# Mutating a nanobody against an Alcaligenes phage tail assembly protein

The target was a phage tail assembly protein from Alcaligenes, or possibly one domain of it.

Target sequence: MKDETIQKQTPVTTQPGQVELDTPIKRGADVITHVQLRKPKSGELRGLNLANLANLDVSSLIKLIPRISQPALVEQEVANLDPADLTALGVEVATFLAPKKLQQDFQ

Starting nanobody, numbered sequentially along the chain: QVQLQESGGGLVEAGGSLRLSCLGSGLKYFELIMGWFRQAPGKEREFVASIWRNQRNINYADSVKGRFTISRDNAKNTVYLQMSSLKPEDTAVYYCAGRKILEEMVWGQGTQVTVSS

The two are predicted to dock like this:
């Protein structure tokens, strides 16, 4: 009778750039449970500092995530995320910014 | 300054298991990639396993696939290496390492693992 309480700790369906939110975003009757990020184009980084993004700067993430998320989030939604969810999204951003050579140091 | 400290090494019989831990400390502990390397006596340091902060990008050396599992607990700034089905050739000093995008590798001091016949 208690089996369902111990099985749901691991994200099952996440893809590169996808985050399953710990605290879903509510839009009226709709609920956003997953956010998909794509790799930003250089123009979408305008006004942002790459070093700040690589270090998970909150202000930079609040500006960038709306530009690259699906469903498209607005800044207020990003600013109101659970901090753990913002961190998870920031890690995907930093992953997109990592040069391929950096990955090769760990092979 | 980030510092990495390994623990959990020791002597174990072949076929046994050990769990290594690597604790990161410092105000800027946000390594994008963490990993384990090892160095046996008289040999060069070799890659063992790596895990990205997203916990999805994971790599293993061919020699340890299926026997070792890397994981990380980002809230505790800790990386683990669960070693199972240990063999004498796994005997080595195991080093934790971390890397940010814009900085050099950070290395731990190492922990000895000795697997006896």
């Amino acid at each position: 009778m208690k089996d369902e309480t111990i099985q749901k700790q691991t994200p099952v369906t996440t893809q590169p750039g996808q985050v399953e939110l710990d605290t879903p975003i509510k839009r009226g009757a709709d609920v956003i449970t997953h956010v998909q990020l794509r790799k930003p184009k250089s123009g979408e980084l305008r006004g942002l500092n790459l070093a700040n993004l690589a270090n998970l700067d909150v202000s930079s993430l609040i500006k960038l995530i709306p530009r690259i998320s699906q469903p498209a989030l607005v800044e207020q939604e990003v600013a109101n995320l659970d901090p753990a969810d913002l961190t998870a999204l920031g890690v995907e951003v930093a992953t997109f910014l990592a040069p391929k050579k950096l990955q090769q140091d760990f092979q | 300054q980030v510092q990495l400290q390994e623990s959990g090494g020791g002597l174990v019989e072949a076929g046994g298991s050990l769990r290594l831990s690597c604790l990161g400390s410092g105000l800027k502990y946000f390594e994008l990639i963490m990993g384990w390397f090892r160095q046996a006596p008289g040999k060069e340091r070799e890659f063992v396993a790596s895990i990205w902060r997203n916990q999805r990008n994971i790599n293993y050396a061919d020699s340890v696939k299926g026997r070792f599992t890397i994981s990380r607990d980002n809230a505790k700034n800790t990386v683990y290496l669960q070693m199972s089905s240990l063999k004498p050739e796994d005997t080595a000093v195991y080093y934790c390492a971390g890397r940010k995008i814009l900085e050099e590798m950070v290395w731990g001091q190492g922990t000895q693992v000795t697997v006896s016949s």

Nothing here was measured: every structure and every effect on binding is a computed prediction.

## Arg56Tyr

Arg56Tyr, in CDR2, left the nanobody about as good a binder in the prediction. Arginine had formed a salt bridge with the target's Glu92, whereas tyrosine lay against the target's Gln15 and Pro16. The binder's Ser50 and Trp52 also gained hydrogen bonds to target Gln103, so the new contacts may have offset the lost charge pair. The starting design remained the parent sequence.

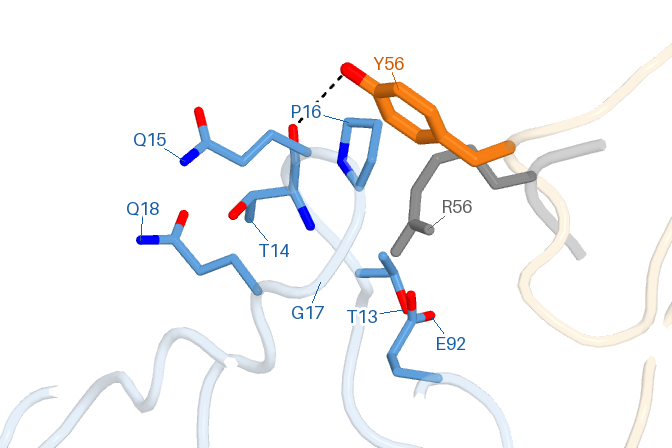
Arg56Tyr near target Gln15, Pro16 and Glu92, with the old side chain in gray, the new one in orange and target residues in blue. The close-ups each come from a single predicted structure, whose polar contacts are dashed; only those that persist from model to model count as bonds in the text.

## Ile33Thr

Compared with the parent sequence, Ile33Thr lowered predicted affinity. This CDR1 isoleucine had rested against the target's Leu102 and Phe106, and the mutant could not be placed reliably on the target. Threonine is branched like isoleucine but smaller and more polar, which probably made it a poorer partner for those greasy side chains.

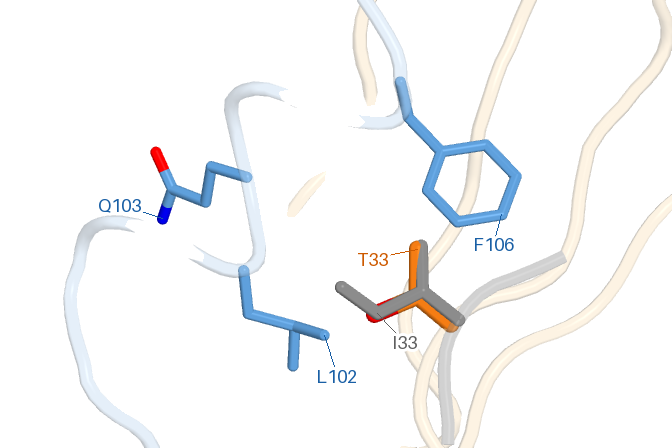
Ile33Thr beside target Leu102, Gln103 and Phe106.

## Ile33Lys

With Ile33Lys, predicted binding went sharply downward. Again there was no trustworthy model of the complex. Lysine would bring a charge to the spot where isoleucine had met the target's Leu102 and Phe106, and shielding a charge from water is costly, which may explain why it fared worse than threonine.

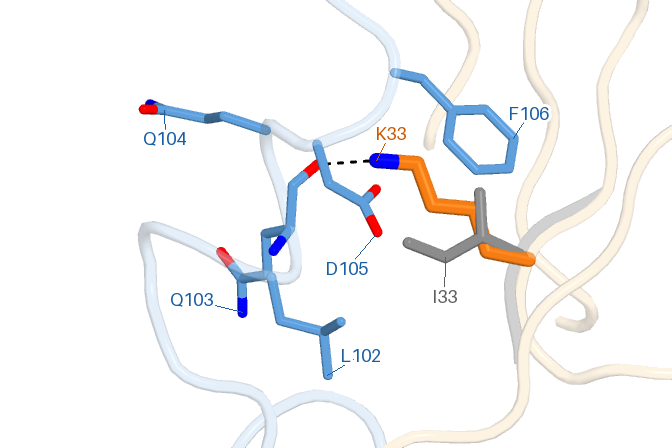
Ile33Lys with target residues Leu102 through Phe106.

## Leu32Ala

Leu32Ala, also in CDR1, made for a weaker predicted binder. Leucine had only grazed the target's Ala94, Thr95 and Ala98, and the mutant's placement was uncertain. Even that light contact may have been useful, or the leucine may have supported its own loop in a way that alanine's lone methyl group could not.

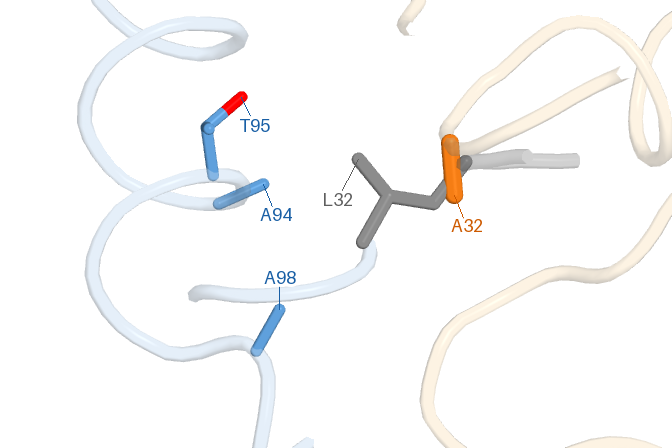
Leu32Ala facing target Ala94, Thr95 and Ala98.

## Gly35Trp

Gly35Trp cut predicted affinity far below that of the parent sequence. The glycine, at the end of CDR1, had been just within reach of the target's Phe106, and no convincing complex emerged with tryptophan. A glycine can matter for the room it leaves, and a bulky indole plausibly took up space that the target's ring needed.

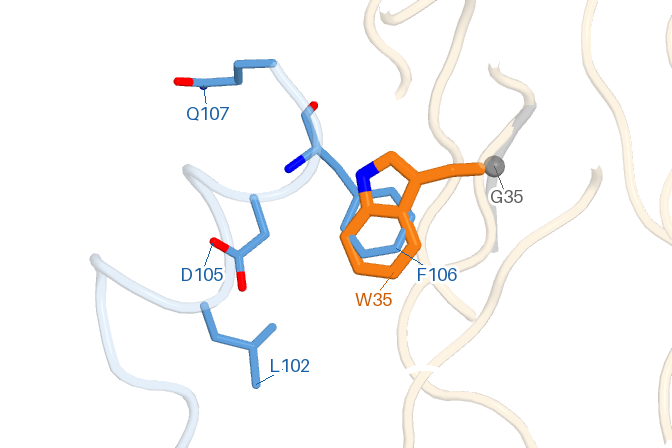
Gly35Trp laid onto the parent's pose, near target Leu102, Asp105, Phe106 and Gln107.

## Gly98Glu and Met105Ser

For the CDR3 pair Gly98Glu and Met105Ser, predicted binding moved downward. Methionine had lain against the target's Phe106, with glycine at the fringe of the same ring. The mutant had no dependable binding mode. Either adding a charge or removing a hydrophobic contact could have made that site less welcoming, and this mutant could not separate the two.

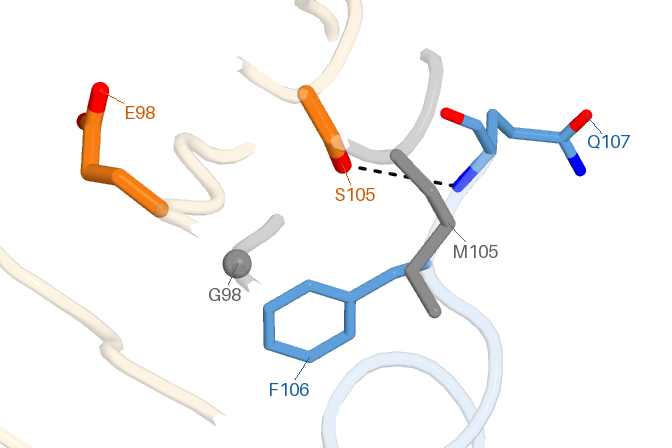
Gly98Glu and Met105Ser near target Phe106 and Gln107.

## Gly35Phe and Trp52Leu

Gly35Phe and Trp52Leu together left a much weaker binder, by prediction. In CDR2, Trp52 had covered the target's Thr95, Ala98 and Gln103, while Gly35 bordered target Phe106. The model could not settle on a complex. Crowding at position 35 would fit the earlier tryptophan result, though losing the broad ring at 52 may also have hurt.

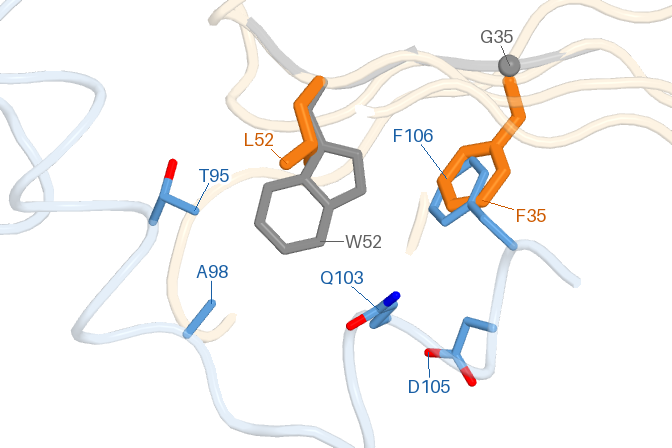
Gly35Phe and Trp52Leu laid onto the parent's pose, with target Thr95, Ala98, Gln103 and Phe106.

## Arg53Tyr and Met105Arg

Relative to the parent sequence, Arg53Tyr in CDR2 and Met105Arg in CDR3 raised predicted affinity. Tyrosine kept the old contact with target Val91, offering it a ring in place of a charged side chain. The new arginine lay against target Phe106 as methionine had, and added a hydrogen bond to its backbone. Arginine can do both because it has a long carbon stem and a polar tip.

Elsewhere, binder Phe30 picked up target Leu56 and Val91, and binder Phe37 reached target Gln107. The binder's Trp52 stopped packing against target Gln103, and its Arg99 lost a salt bridge to target Asp105. Neither mutation could be credited alone, and both were carried into the new parent sequence.

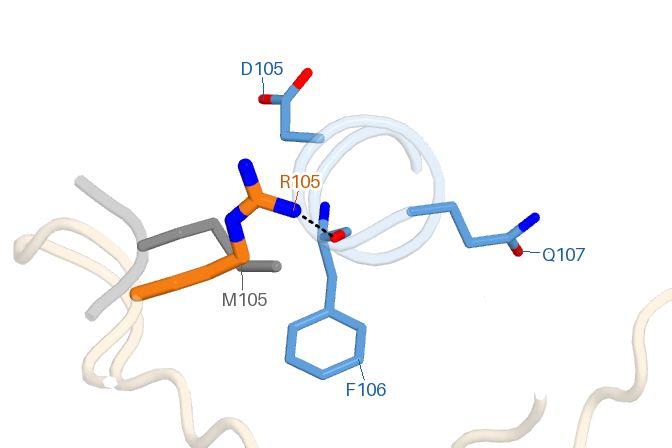
Met105Arg beside target Asp105, Phe106 and Gln107.

## Ile33Thr and Asn54Trp

Combining Ile33Thr with the CDR2 mutation Asn54Trp sent predicted binding steeply downward. Ile33 had pressed on the target's Leu102 and Phe106, and Asn54 had skimmed its Val12, Thr13, Glu92 and Thr95. The mutant's position on the target was unresolved. Threonine had already been unfavorable alone, and tryptophan may have added crowding, although the parent sequence had changed in between.

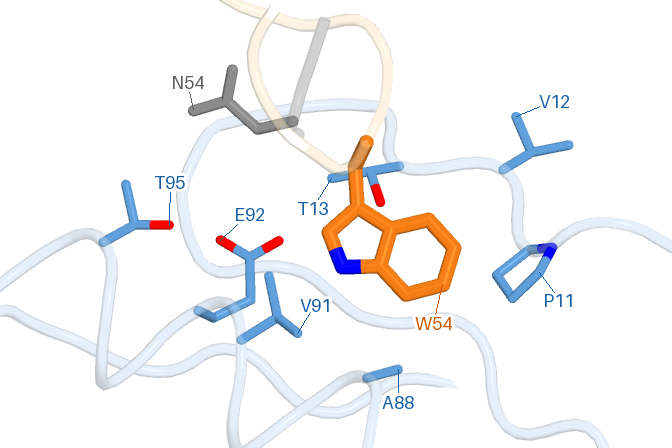
Asn54Trp among target Val12, Thr13, Glu92 and Thr95.

## Asn59His

Asn59His, in CDR2, gave a binder predicted to be about equally good. Both side chains touched the target's Gln103 and formed a hydrogen bond with it. Histidine, like asparagine, can donate and accept hydrogen bonds, so it seemed to do the same job. The parent sequence kept its asparagine.

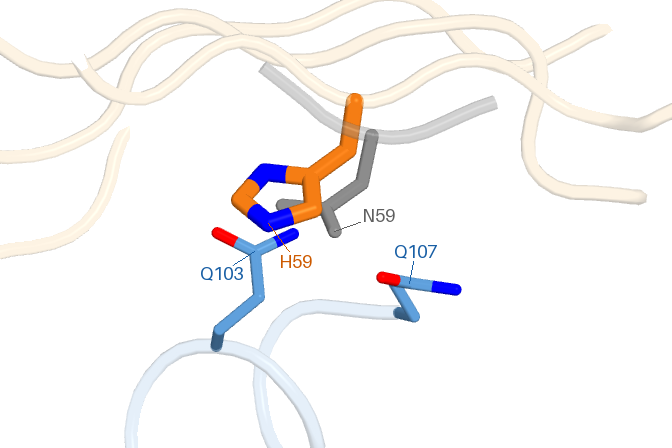
Asn59His next to target Gln103 and Gln107.

## Gly98Trp

Gly98Trp reduced predicted affinity from the parent's level. Despite its size, tryptophan made no more than the glancing contact with target Phe106 that glycine had. The contacts did not explain the drop, though a side chain here might disturb the shape of CDR3.

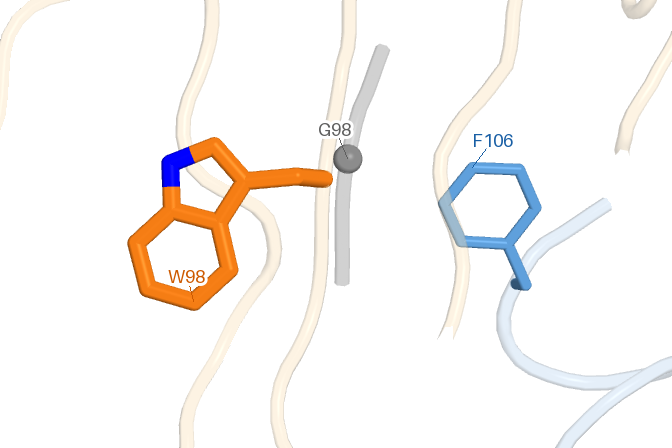
Gly98Trp near target Phe106.

## Ile101Leu and Arg105Phe

Predicted binding fell a long way with Ile101Leu and Arg105Phe, both in CDR3. Leucine kept isoleucine's contacts with target Ala54 and Ala98 but traded target Ala94 for Leu97. Phenylalanine lay against target Asp105 and Phe106, and could not make arginine's backbone hydrogen bond.

The binder's Ser50 and Trp52 lost their hydrogen bonds to target Gln103, and its Phe37 lost target Gln107. Gains included a hydrogen bond from binder Arg56 to target Thr14 and the restored salt bridge from binder Arg99 to target Asp105. The lost hydrogen bonds may have mattered more, but neither mutation could be singled out.

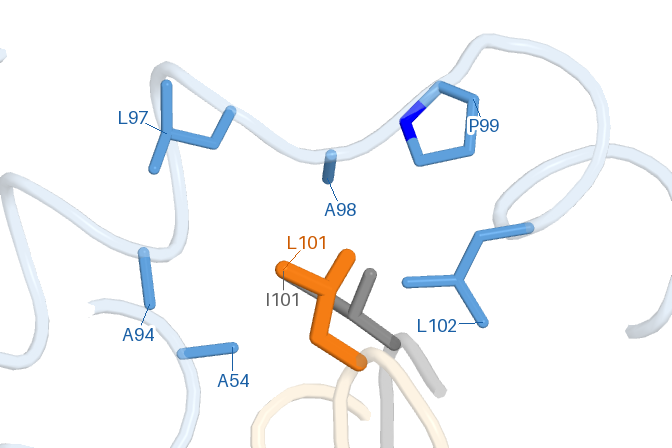
Ile101Leu among target Ala54, Ala94, Leu97 and Ala98.

## Ser50Lys

Ser50Lys, in CDR2, produced a weaker binder in the model. Serine had touched target Phe106 and hydrogen-bonded to target Gln103. The longer lysine still touched Phe106 but bonded to its backbone instead. Binder Trp52 also lost its hydrogen bond to target Gln103, and binder Phe37 its contact with target Gln107. Although binder Arg99 regained its salt bridge, the short serine appeared to suit this spot better.

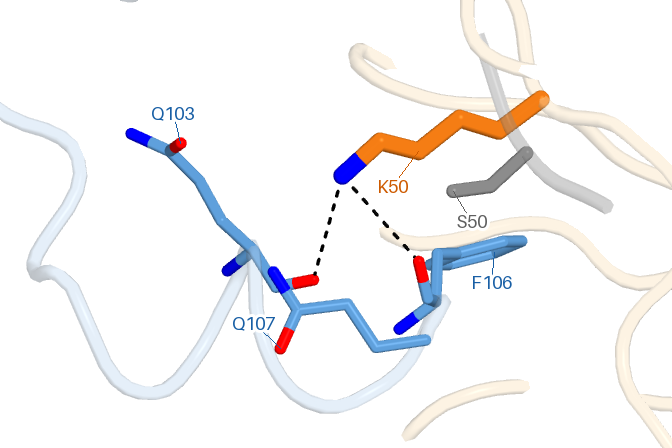
Ser50Lys with target Gln103, Phe106 and Gln107.

## Leu32Phe

Against the parent sequence, Leu32Phe increased predicted affinity. Leucine had only brushed the target's Thr95, Ala98 and Leu102, while phenylalanine settled against all of them and Ala94 too. Small side chains on a helix leave a shallow surface that a flat ring can cover, a reading consistent with alanine's poorer showing here. A few contacts slipped elsewhere, including binder Phe30 with target Val91 and binder Ile101 with target Ala98. Phe32 joined the parent sequence.

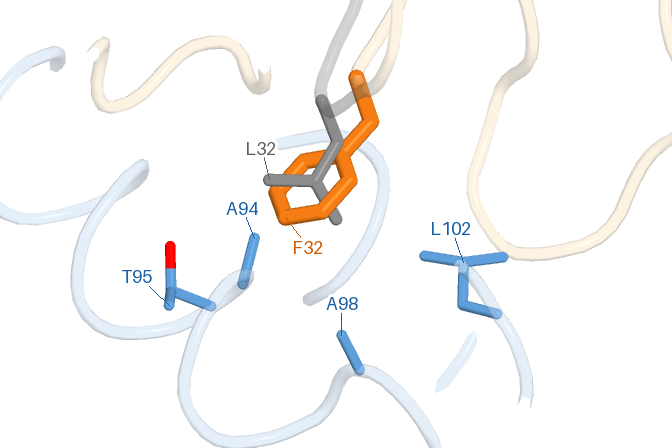
Leu32Phe against target Ala94, Thr95, Ala98 and Leu102.

## Leu102Phe

With Leu102Phe in the binder's CDR3, the direction of predicted binding was upward. Leucine had reached only the target's Ala51, and phenylalanine extended the contact to Leu50 and Ala54 on the same helix. The larger ring probably buried more of this nonpolar patch. This mutant became the parent sequence.

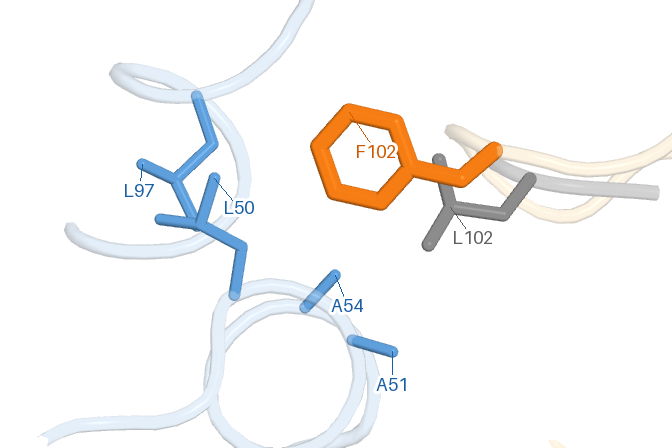
Binder Leu102Phe beside target Leu50, Ala51, Ala54 and Leu97.

## Phe32Tyr and Gly98Ala

Phe32Tyr and Gly98Ala left the nanobody a far weaker predicted binder. Tyrosine hydrogen-bonded to the backbone of target Ala54 and kept target Ala94, but gave up phenylalanine's contacts with target Thr95, Ala98 and Leu102. The alanine, like glycine, hardly met target Phe106.

The whole binder shifted. Its Ser50 and Trp52 lost their hydrogen bonds to target Gln103, although its Asn59 gained one to that residue's backbone. The tyrosine hydroxyl may have drawn the ring off its patch, but position 98 had also proved sensitive, so either mutation could have been responsible.

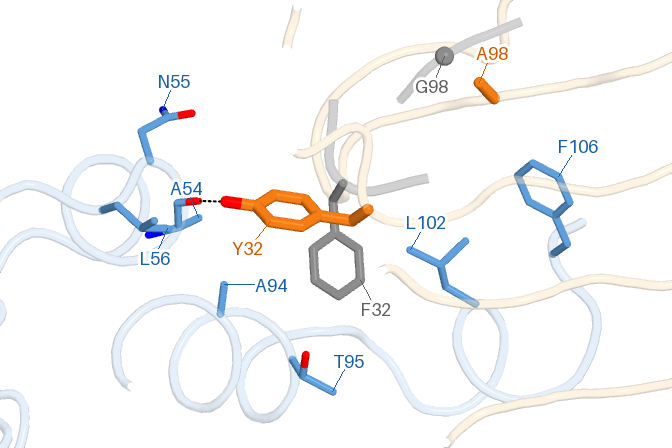
Phe32Tyr and Gly98Ala with target Ala54, Ala94, Thr95, Leu102 and Phe106.

## Ala97Pro

Ala97Pro, at the base of CDR3, brought predicted affinity below the parent's. Proline touched target Phe106 just as alanine had, but binder Arg105 moved its backbone hydrogen bond from target Phe106 to Asp105. The binder's Phe37 and Asn59 lost packing against target Gln107 and Gln103, respectively, while its Arg99 salt bridge returned. Proline's rigid backbone may have unsettled the neighboring residues.

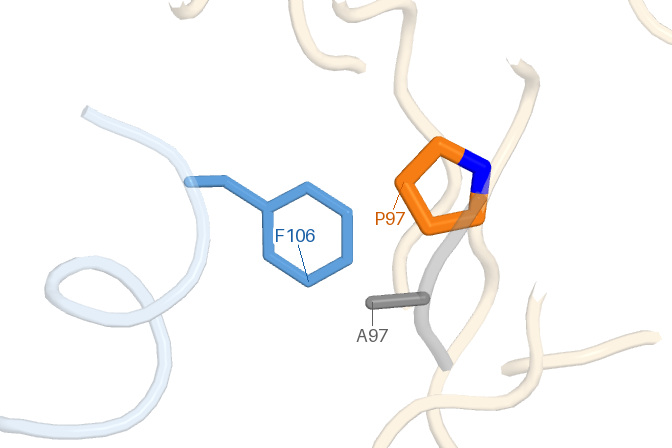
Ala97Pro beside target Phe106.

## Ile101Pro

For Ile101Pro, in CDR3, predicted binding headed downward. Isoleucine had bridged the target's Ala54, Ala94 and Ala98, and proline retained only Ala54. Its compact ring probably could not span the gap between those parts of the target, and it may also have constrained the loop.

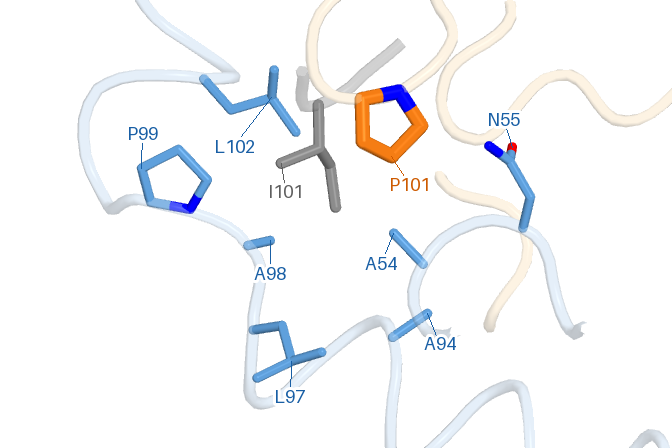
Ile101Pro near target Ala54, Ala94, Leu97 and Ala98.

## The resulting nanobody

The best design carried Leu32Phe, Arg53Tyr, Leu102Phe and Met105Arg. It was predicted to bind far better than the starting nanobody, with a confidently modelled interface.

Final sequence: QVQLQESGGGLVEAGGSLRLSCLGSGLKYFEFIMGWFRQAPGKEREFVASIWYNQRNINYADSVKGRFTISRDNAKNTVYLQMSSLKPEDTAVYYCAGRKIFEERVWGQGTQVTVSS

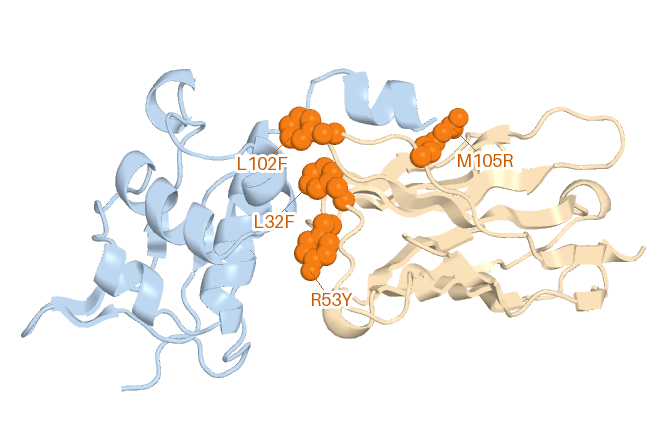
The final complex, with the target in pale blue, the binder in pale orange and side chains that differ from the start as orange spheres.

## What this target wants from a binder

The predictions favored a snug, largely hydrophobic cradle for the target's Phe106, formed by binder Ile33, Phe37, Phe47, Ser50, Ala97 and the side chains of Arg99 and Arg105. Binder positions 35 and 98 did best as glycine.

They also favored aromatic rings over the target's shallow nonpolar patches. The clearest cases were binder Phe32, on target Ala94, Thr95, Ala98 and Leu102, and binder Phe102, on target Leu50, Ala51 and Ala54. Binder Ile101 bridged those patches, Trp52 covered target Thr95 and Ala98, and Tyr53 met target Val91, though tyrosine's benefit was never tested alone.

Among polar contacts, the best model had binder Ser50, Trp52 and Asn59 hydrogen-bonded to target Gln103, and binder Arg105 to the backbone of target Phe106. Histidine served about as well at binder position 59. Salt bridges seemed less decisive: the one to target Glu92 could be traded for other contacts, and the one to target Asp105 reappeared in several mutants predicted to be weaker.

On the binder, the predictions argued against polar or charged residues at 33, bulk at 35 or 98, alanine at 32, lysine at 50, and proline at 97 or 101.